The most distinctive residue of this site was an exposed tryptophan, held in a loop near the start of the target's chain, where a binder could cover its broad aromatic face. The target was a nucleoside 2-deoxyribosyltransferase from Microbacteriaceae, and the binder was a minibinder of 85 residues folded as three helices. The structures and the outcomes below all came from a predictive model, and no experiment has checked them.

Target sequence: MTDYFVAGSWRNRDAIADVVAVLDDVGASAYCFIRAKYPQGAAVLAAPGGADEVRLDDPGVQDLFEQDLEALRSARQFLLVLPAGAAAHVEAGIAYGLGKPCYAIGPVERSETLYRIFQNVFAETDELHRFLADAPNGGSR

Starting binder sequence: MNPLEEFENLKKRQSDAVEELKKNGKDAEEEIKEAEEAKIELAEAFKRYFIEGKKPSAKEMKAFFRLVDKFNDAIEKLEKILESQ

Predicted structure:
Amino acid sequence: MTDYFVAGSWRNRDAIADVVAVLDDVGASAYCFIRAKYPQGAAVLAAPGGADEVRLDDPGVQDLFEQDLEALRSARQFLLVLPAGAAAHVEAGIAYGLGKPCYAIGPVERSETLYRIFQNVFAETDELHRFLADAPNGGSR
Amino acid sequence: MNPLEEFENLKKRQSDAVEELKKNGKDAEEEIKEAEEAKIELAEAFKRYFIEGKKPSAKEMKAFFRLVDKFNDAIEKLEKILESQ
Repeated sequence: MTDYFVAGSWRNRDAIADVVAVLDDVGASAYCFIRAKYPQGAAVLAAPGGADEVRLDDPGVQDLFEQDLEALRSARQFLLVLPAGAAAHVEAGIAYGLGKPCYAIGPVERSETLYRIFQNVFAETDELHRFLADAPNGGSR
Repeated sequence: MNPLEEFENLKKRQSDAVEELKKNGKDAEEEIKEAEEAKIELAEAFKRYFIEGKKPSAKEMKAFFRLVDKFNDAIEKLEKILESQ
């Protein structure tokens, strides 16, 4: 069980790392793809690329999907680091549908009516840090 | 996309660029060597942070990202040589 499932795009990885650092600093546990373990990754390191590329129908890819989905189910809250892609937005919808408090952080490049699923949209990490400091029990407020 | 998928994508881009340079007879020996060295360094860091060892800190994550950037930059040099002429 973790306090946050943190979602975002690989392209935005530096911003995601900054958000994770804030969560670590306040003692909030977080699952995030940028530091999750990939036990199947040893085989990928041995491969030159090409014929040994990972495919969506590969059983190892299905295990990674189930790992992410279980992490999402067991997290208390959801945090989207913007800008983000379709996969991270699908995860936000799943989290909201599961009844989890949902938050976002970062610039909103396109406004969507579905962004009403987020209880707060923080502009930057200082704002998030202040929010977490005011809510020491994992930010459910 | 996760770090595993990103590393696979970069390896494919590198392999494609090197094959095309050789097919077109382009001289890029130094750039090919640079990209291979960056790939090896990134693979070592990937093993350290995402397969073995403890959960990386934010600083270690950012150091890993710089190695990704280094490999990507080396690949871009190869691709620019293909676009010349």

That tryptophan was the target's Trp10. Around it lay a mixed surface: charged Arg13, Asp14 and Asp18 on one helix, a loop running through Phe33, Ile34, Arg35, Lys37 and Tyr38, and a greasy patch formed by Gly41, Ala42, Val44 and Leu45. In the starting model, helix 1 of the binder lay over Trp10 and the Val44 patch, the end of helix 2 and the loop after it followed the Ile34 to Tyr38 stretch, and helix 3 covered Trp10 and the charged helix. Each mutant was compared with the reference, meaning the best design so far, which at first was the starting design.

The first mutant carried R66L, in helix 3. It was predicted to be strongly damaging, and the reference stayed as it was. Binder Arg66 had formed a salt bridge with the target's Asp14. Leucine has no charge to offer that acid, which probably explains part of the loss, although the mutant's own placement was too uncertain to read any new contacts.

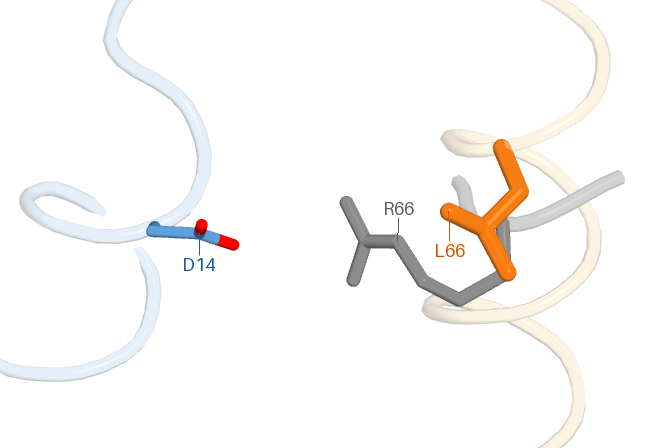
R66L on the binder, with the old side chain in gray, the new one in orange and the target's Asp14 in blue. Each close-up shows one of several predicted models, with close polar atoms joined by dashes; the text follows the consensus of the predictions, so the two can differ.

E52N changed the loop after helix 2, and this too was predicted to be severely damaging, so it was dropped. Glu52 had hydrogen-bonded to the target's Lys37 through its backbone, something asparagine could in principle also do. The contacts therefore don't explain the result, and the model gave no reliable position for the mutant.

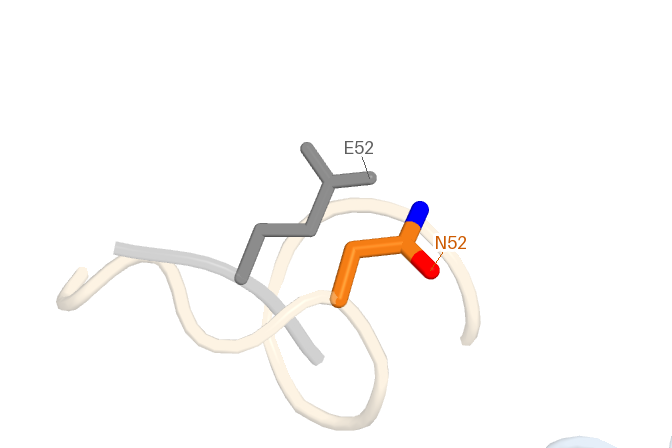
E52N in the loop after helix 2, with no target residue close enough to be drawn.

The next mutant combined F50E and I51L in helix 2 with M61Y and F65N in helix 3. Together they were predicted to be highly damaging, and none was kept. Phe50 had covered the target's Ile34, Arg35 and Tyr38, Ile51 had sat against Gly41, Ala42 and Leu45, Met61 had touched Ala17, Val20, Ile34 and Arg35, and Phe65 had covered Trp10, Arg13, Asp14 and Ile34. Putting polar side chains in place of two aromatic ones may have cost the most, but the four edits were not separated, and the new contacts could not be modelled reliably.

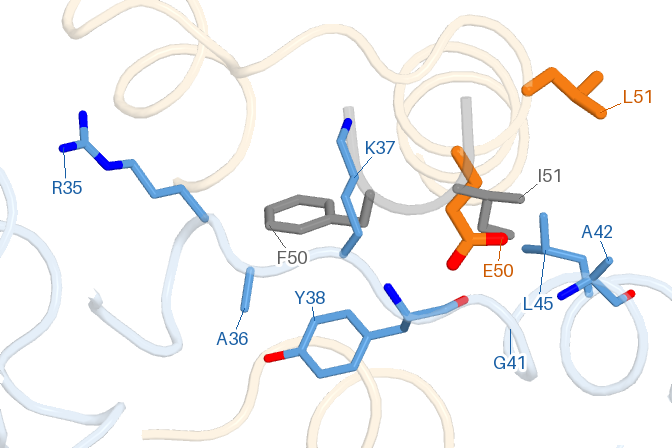
F50E and I51L laid onto the earlier design's pose, beside the target's Arg35, Lys37, Tyr38, Gly41, Ala42 and Leu45.

L4D, K47L, E52T and F65R were then made together, across all three helices and the loop. The prediction was again strongly damaging, and the reference was unchanged. Leu4 had rested on the target's Val44, Lys47 on Leu45, and Phe65 on the Trp10 region, while Glu52 gave its backbone bond to Lys37. An aspartate facing the greasy Val44 is a plausible problem, yet the group can't be untangled, and its interface was left unresolved.

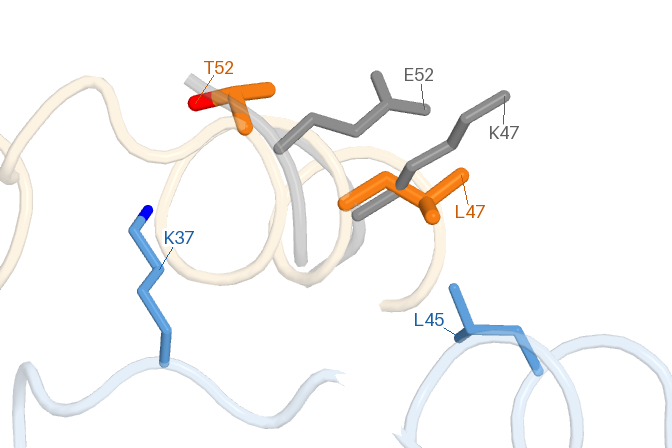
K47L and E52T laid onto the earlier design's pose, near the target's Lys37 and Leu45.

Another set of four followed: P3V in helix 1, F50L in helix 2, and M61K and V68S in helix 3. It was predicted to be very damaging and was not carried forward. Pro3 had touched the target's Trp10, Phe33 and Tyr38, and Val68 had touched Trp10. Lysine at 61 would have placed a positive charge where Met61 had met Arg35, a likely source of repulsion, though one of several possible causes. No dependable complex was predicted.

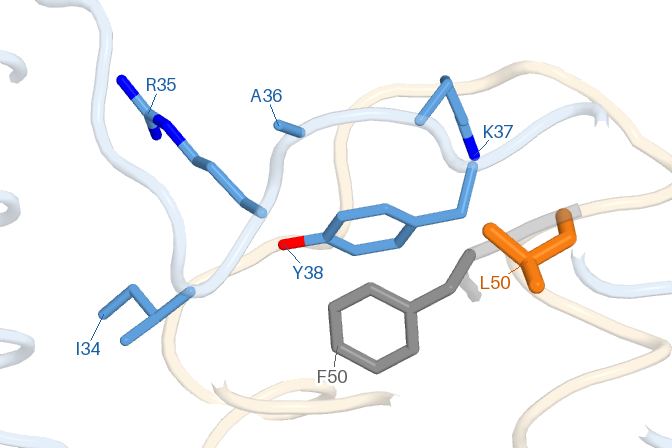
F50L laid onto the earlier design's pose, facing the target's Ile34, Arg35 and Tyr38.

K62V was a single edit in helix 3. Its predicted effect was strongly damaging, so Lys62 was retained. That lysine had paired with the target's Asp18 in a salt bridge and had also lain against Ala17. Valine could still have met the alanine but not answered the acid's charge, which is the likely reason, even though the mutant's pose was not trustworthy enough to confirm it.

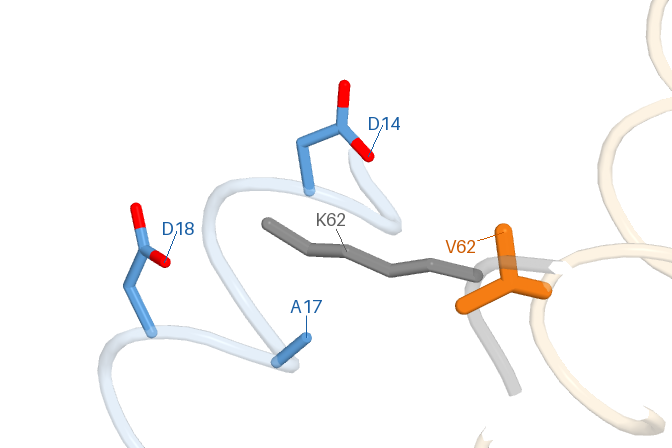
K62V in helix 3, with the target's Asp14, Ala17 and Asp18.

With M61L, also in helix 3, the edit was predicted to be advantageous, and the mutant became the new reference. Met61 had touched the target's Ala17, Val20, Ile34 and Arg35, whereas Leu61 kept only Ile34 and Arg35. Both side chains are hydrophobic, and the smaller set of contacts doesn't explain the gain.

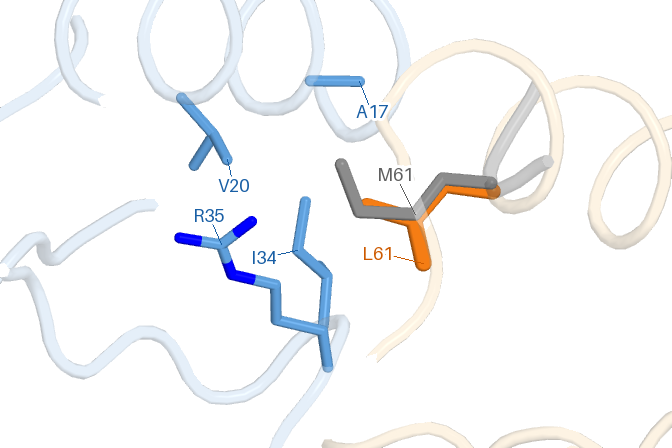
M61L in helix 3, with the target's Ala17, Val20, Ile34 and Arg35.

P3F, near the start of helix 1, was tried on that new reference. It was predicted to be strongly damaging and was rejected. Pro3 had touched the target's Trp10, Phe33, Ile34 and Tyr38, but Phe3 held only Trp10. The larger ring probably didn't fit the same space: nearby, Asn2 lost Tyr38, Ile51 lost Leu45 and Phe65 lost Asp14, while Phe46 gained Tyr38.

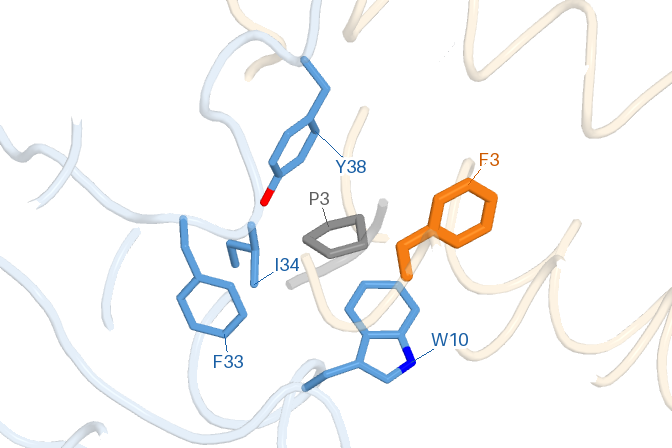
P3F near the start of helix 1, with the target's Trp10, Phe33, Ile34 and Tyr38.

F64V, in helix 3, was predicted to be greatly damaging, and Phe64 stayed. Phe64 had only grazed the target's Trp10, and Val64 had no steady contact with the target at all. The larger changes were elsewhere, as Tyr49 lost its backbone bond to Lys37 and Phe50 came away from Tyr38. The smaller side chain may have unsettled the way the binder sat, despite a few new contacts from Leu4, Phe46 and Phe65.

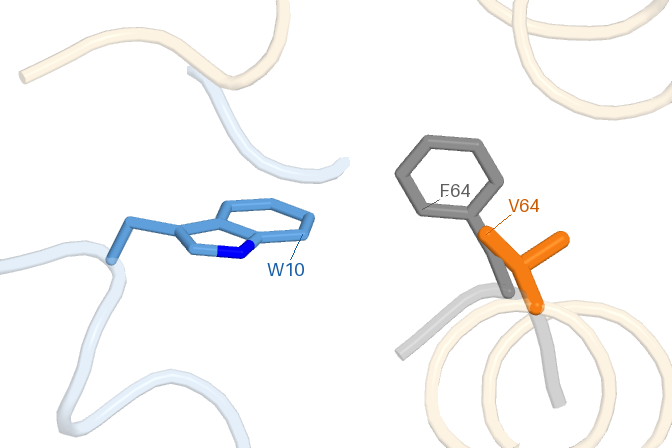
F64V in helix 3, near the target's Trp10.

N2L altered the loop ahead of helix 1. The mutant was predicted to be strongly damaging, leaving the reference in place. Asn2 had rested on the target's Tyr38, while Leu2 turned to Phe33 and Leu64. Leu4 picked up Leu45, Ala46 and a backbone bond to Tyr38, but Pro3 lost Tyr38, Glu8 lost Val44 and Ile51 lost Gly41. More greasy contact at position 2 evidently didn't make up for the rearrangement.

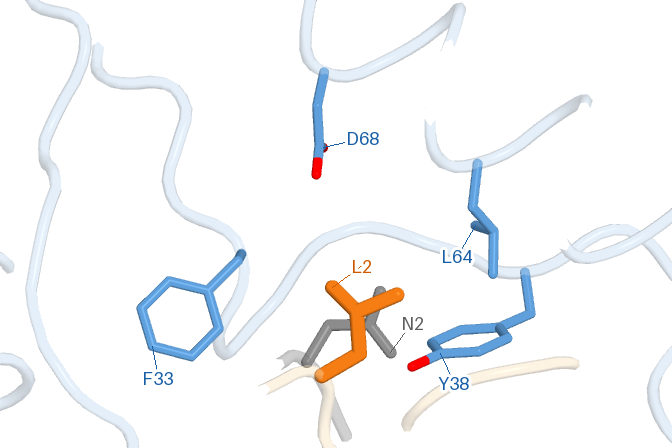
N2L at the binder's N-terminal end, with the target's Phe33, Tyr38, Leu64 and Asp68.

F46Y, in helix 2, was predicted to be tolerated, with almost no change, and it was not carried forward. Phe46 had come only lightly near the target's Gly41, and Tyr46 settled against Gly41 and Leu45. Against that, Pro3 lost Phe33 and Tyr38, and Leu4 lost Tyr38. Both side chains are aromatic, which may be why the swap was nearly neutral.

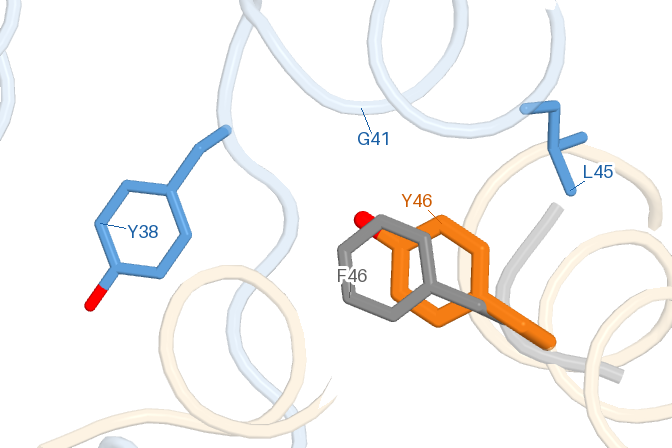
F46Y in helix 2, with the target's Tyr38, Gly41 and Leu45.

E5D, E8D and K12L in helix 1 were combined with P56K in the loop before helix 3. The result was predicted to be severely damaging, and all four were discarded. The binder shifted on the target. Asp8 had only slight contact with the Ala51 to Val54 stretch in place of Glu8's hold on Val44, Lys12's backbone bond to Asp52 gave way to side-chain contact from Leu12, and Lys56 still touched Arg35. Losing Lys12's positive charge beside acidic Asp52 may have hurt, but no edit can be singled out.

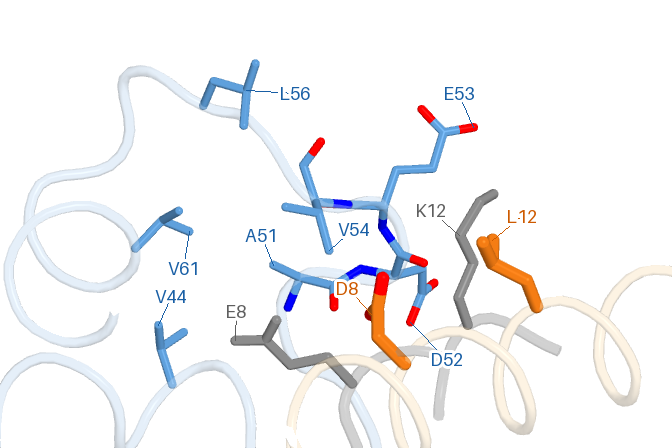
E8D and K12L in helix 1, with the target's Val44, Ala51, Asp52, Glu53 and Val54.

K11N, in helix 1, was predicted to be advantageous and gave a new reference. The Lys11 side chain had hydrogen-bonded to the backbone of the target's Val44, and Asn11 merely came near that residue. Elsewhere, binder Lys39 gained contact with Pro48, and Arg66 was no longer close to the like-charged Arg13. These small shifts don't clearly account for the improvement.

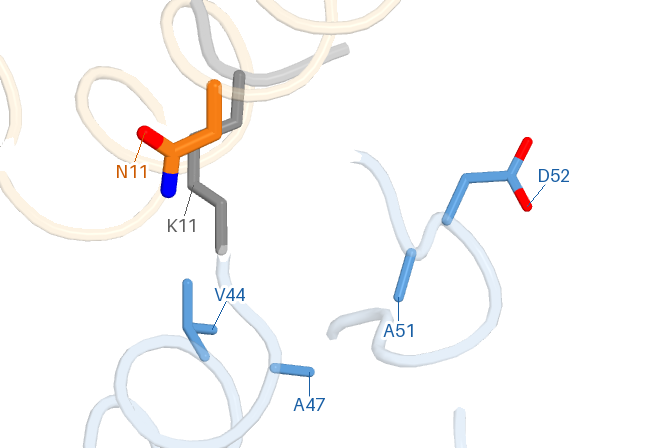
K11N in helix 1, with the target's Val44, Ala47, Ala51 and Asp52.

I51V, in helix 2, was predicted to be tolerated, about level with the reference, which kept its isoleucine. Val51 still lay against the target's Gly41 and Ala42 but lost Leu45, which Phe46 then reached. Valine is a slightly smaller side chain of the same greasy kind, so a near-neutral result is unsurprising.

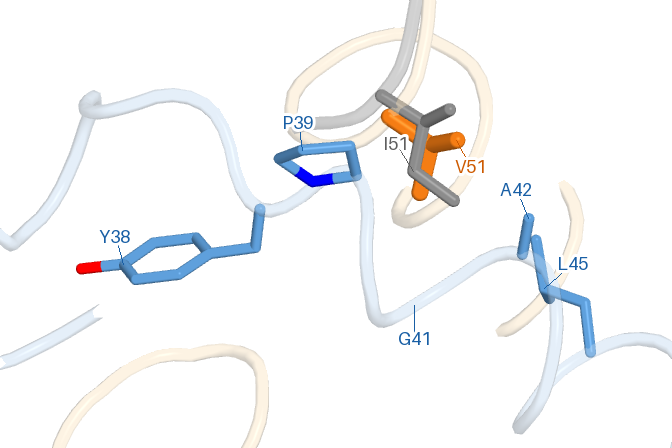
I51V in helix 2, with the target's Tyr38, Pro39, Gly41, Ala42 and Leu45.

The following mutant brought together N11K and D16E in helix 1, K26I in the loop after it, and L61M in helix 3. It was predicted to be strongly damaging, and the reference held. Two of these edits undid earlier gains. Lys11 recovered its bond to the backbone of the target's Val44, and Met61 touched the same Ile34 and Arg35 as Leu61 had. Positions 16 and 26 had no steady contact with the target before or after. The contacts don't explain so large a drop, nor do they show which edit caused it.

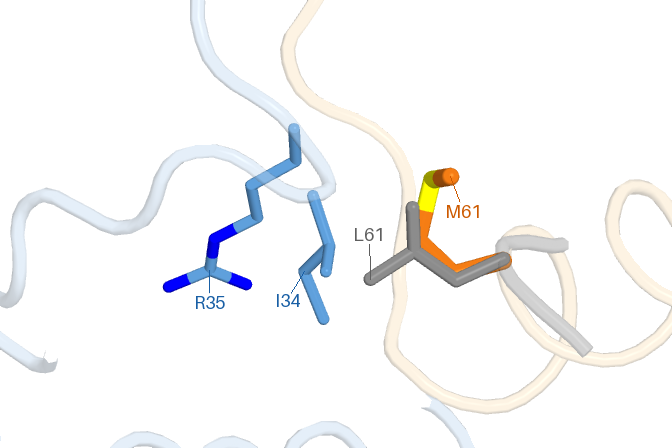
L61M in helix 3, with the target's Ile34 and Arg35.

E30K and F50Y in helix 2 were joined with K54Y in the following loop and F71L in helix 3. This set was predicted to be advantageous, and all four edits entered the reference. Tyr50 kept its contact with the target's Ile34 and Tyr38 and its backbone bond to Tyr38, and its side chain added a hydrogen bond to the backbone of Ile34, though contact with Arg35 was lost. Tyr54 formed a backbone bond to Lys37, while Gly53 gave one up. Positions 30 and 71 touched nothing on the target. The polar group of Tyr50 is a reasonable source of benefit, but the credit is shared.

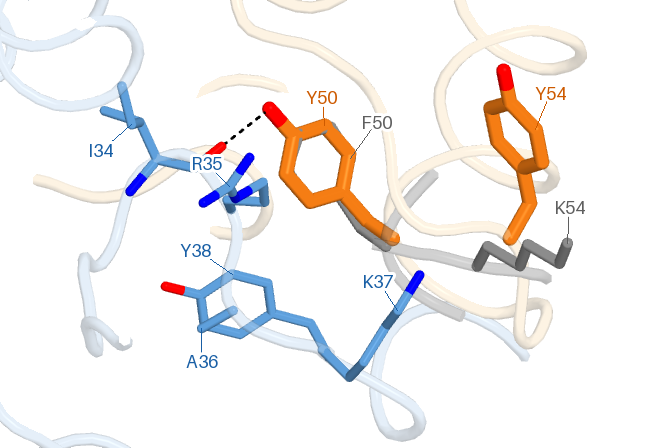
F50Y and K54Y, with the target's Ile34, Arg35, Lys37 and Tyr38.

F65L was made alone, in the middle of helix 3. It was predicted to be heavily damaging, and Phe65 remained. Phe65 had covered the target's Trp10, Arg13, Asp14 and Ile34. Leucine is also greasy but lacks the flat aromatic ring, which likely suits Trp10 better. The mutant's contacts could not be assigned.

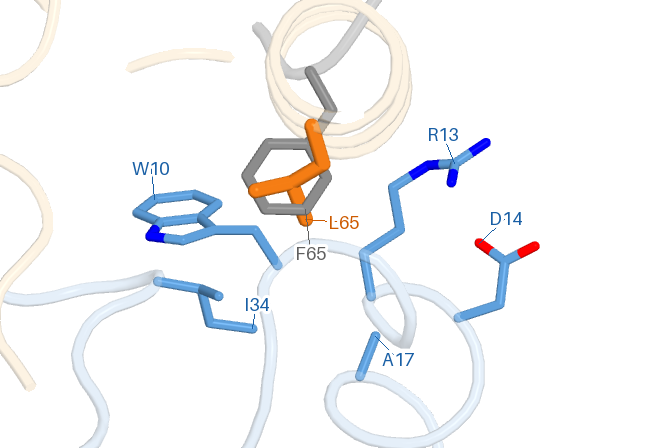
F65L in helix 3, with the target's Trp10, Arg13, Asp14, Ala17 and Ile34.

I51W, in helix 2, was predicted to be strongly damaging and was set aside. On paper Trp51 gained: it kept the target's Gly41, Ala42 and Leu45, and added Tyr38 along with a side-chain hydrogen bond to that residue's backbone. Yet Pro3 lost Ile34, Leu4 lost Tyr38 and Phe7 lost Val44. The bulk of tryptophan probably pushed helix 1 out of its better position.

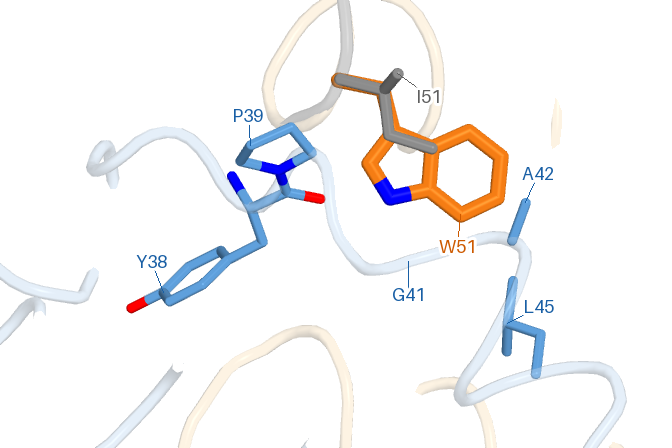
I51W in helix 2, with the target's Tyr38, Pro39, Gly41, Ala42 and Leu45.

N2I, F46T, K47M and F65Q were made together, spanning the N-terminal loop, helix 2 and helix 3. The combination was predicted to be highly damaging, and the reference was unchanged. Asn2 had touched the target's Tyr38, Phe46 had touched Gly41, Lys47 had touched Leu45, and Phe65 had covered the Trp10 region. Losing the aromatic ring at 65 is a likely contributor, since F65L alone had also failed in the predictions, but the shares of the other three are unknown.

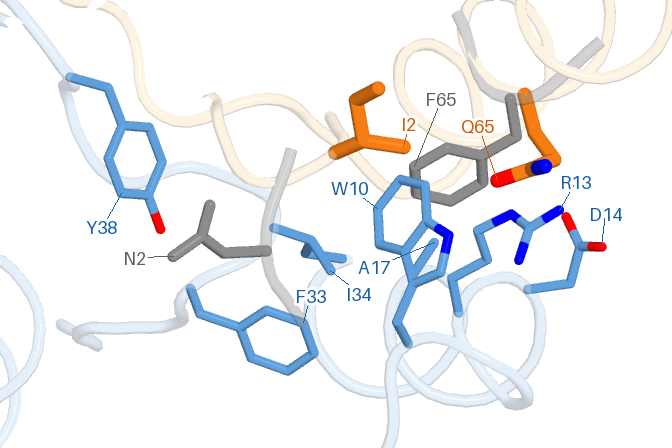
N2I and F65Q laid onto the earlier design's pose, with the target's Trp10, Arg13, Asp14, Phe33, Ile34 and Tyr38.

The best design overall was therefore the one carrying M61L, K11N, E30K, F50Y, K54Y and F71L. It was predicted to be far better than the starting design, with a confidently modelled interface.

Final binder sequence: MNPLEEFENLNKRQSDAVEELKKNGKDAEKEIKEAEEAKIELAEAFKRYYIEGYKPSAKELKAFFRLVDKLNDAIEKLEKILESQ

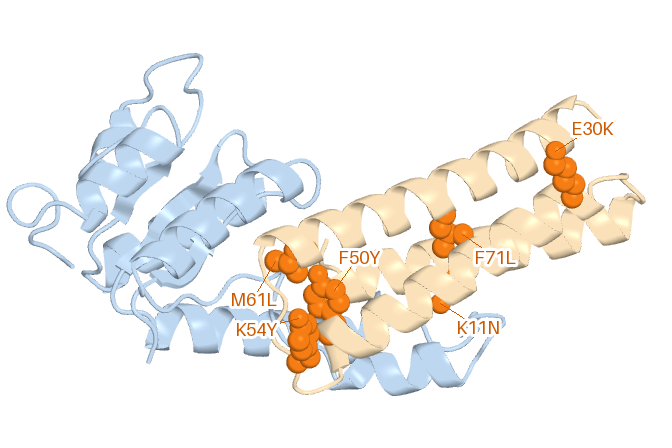
The whole final complex, with the target in pale blue, the binder in pale orange and the side chains that differ from the start as orange spheres.

What this target appeared to want was an aromatic and greasy core with charges placed around it. Helix 3 carried much of that. The predictions favored phenylalanine at 65, over Trp10 and Ile34, as leucine failed alone and asparagine, arginine and glutamine failed in groups. They also favored Arg66 facing Asp14 and Lys62 facing Asp18, so uncharged side chains are best avoided there. Leucine was preferred to methionine at 61, and Phe64 was worth keeping despite its slight contact.

In helix 2, position 50 did well with an aromatic residue next to Ile34 and Tyr38. Tyrosine arrived in a winning group, so its own share is unproven. Position 51 accepted isoleucine or valine against Gly41 and Ala42, but not tryptophan, and position 46 accepted phenylalanine or tyrosine. At the N-terminal end, the predictions favored keeping Asn2 and Pro3, where greasier or bulkier replacements disturbed neighboring contacts. Asparagine was preferred to lysine at 11 and Glu52 was best left alone, though the contacts explain neither preference.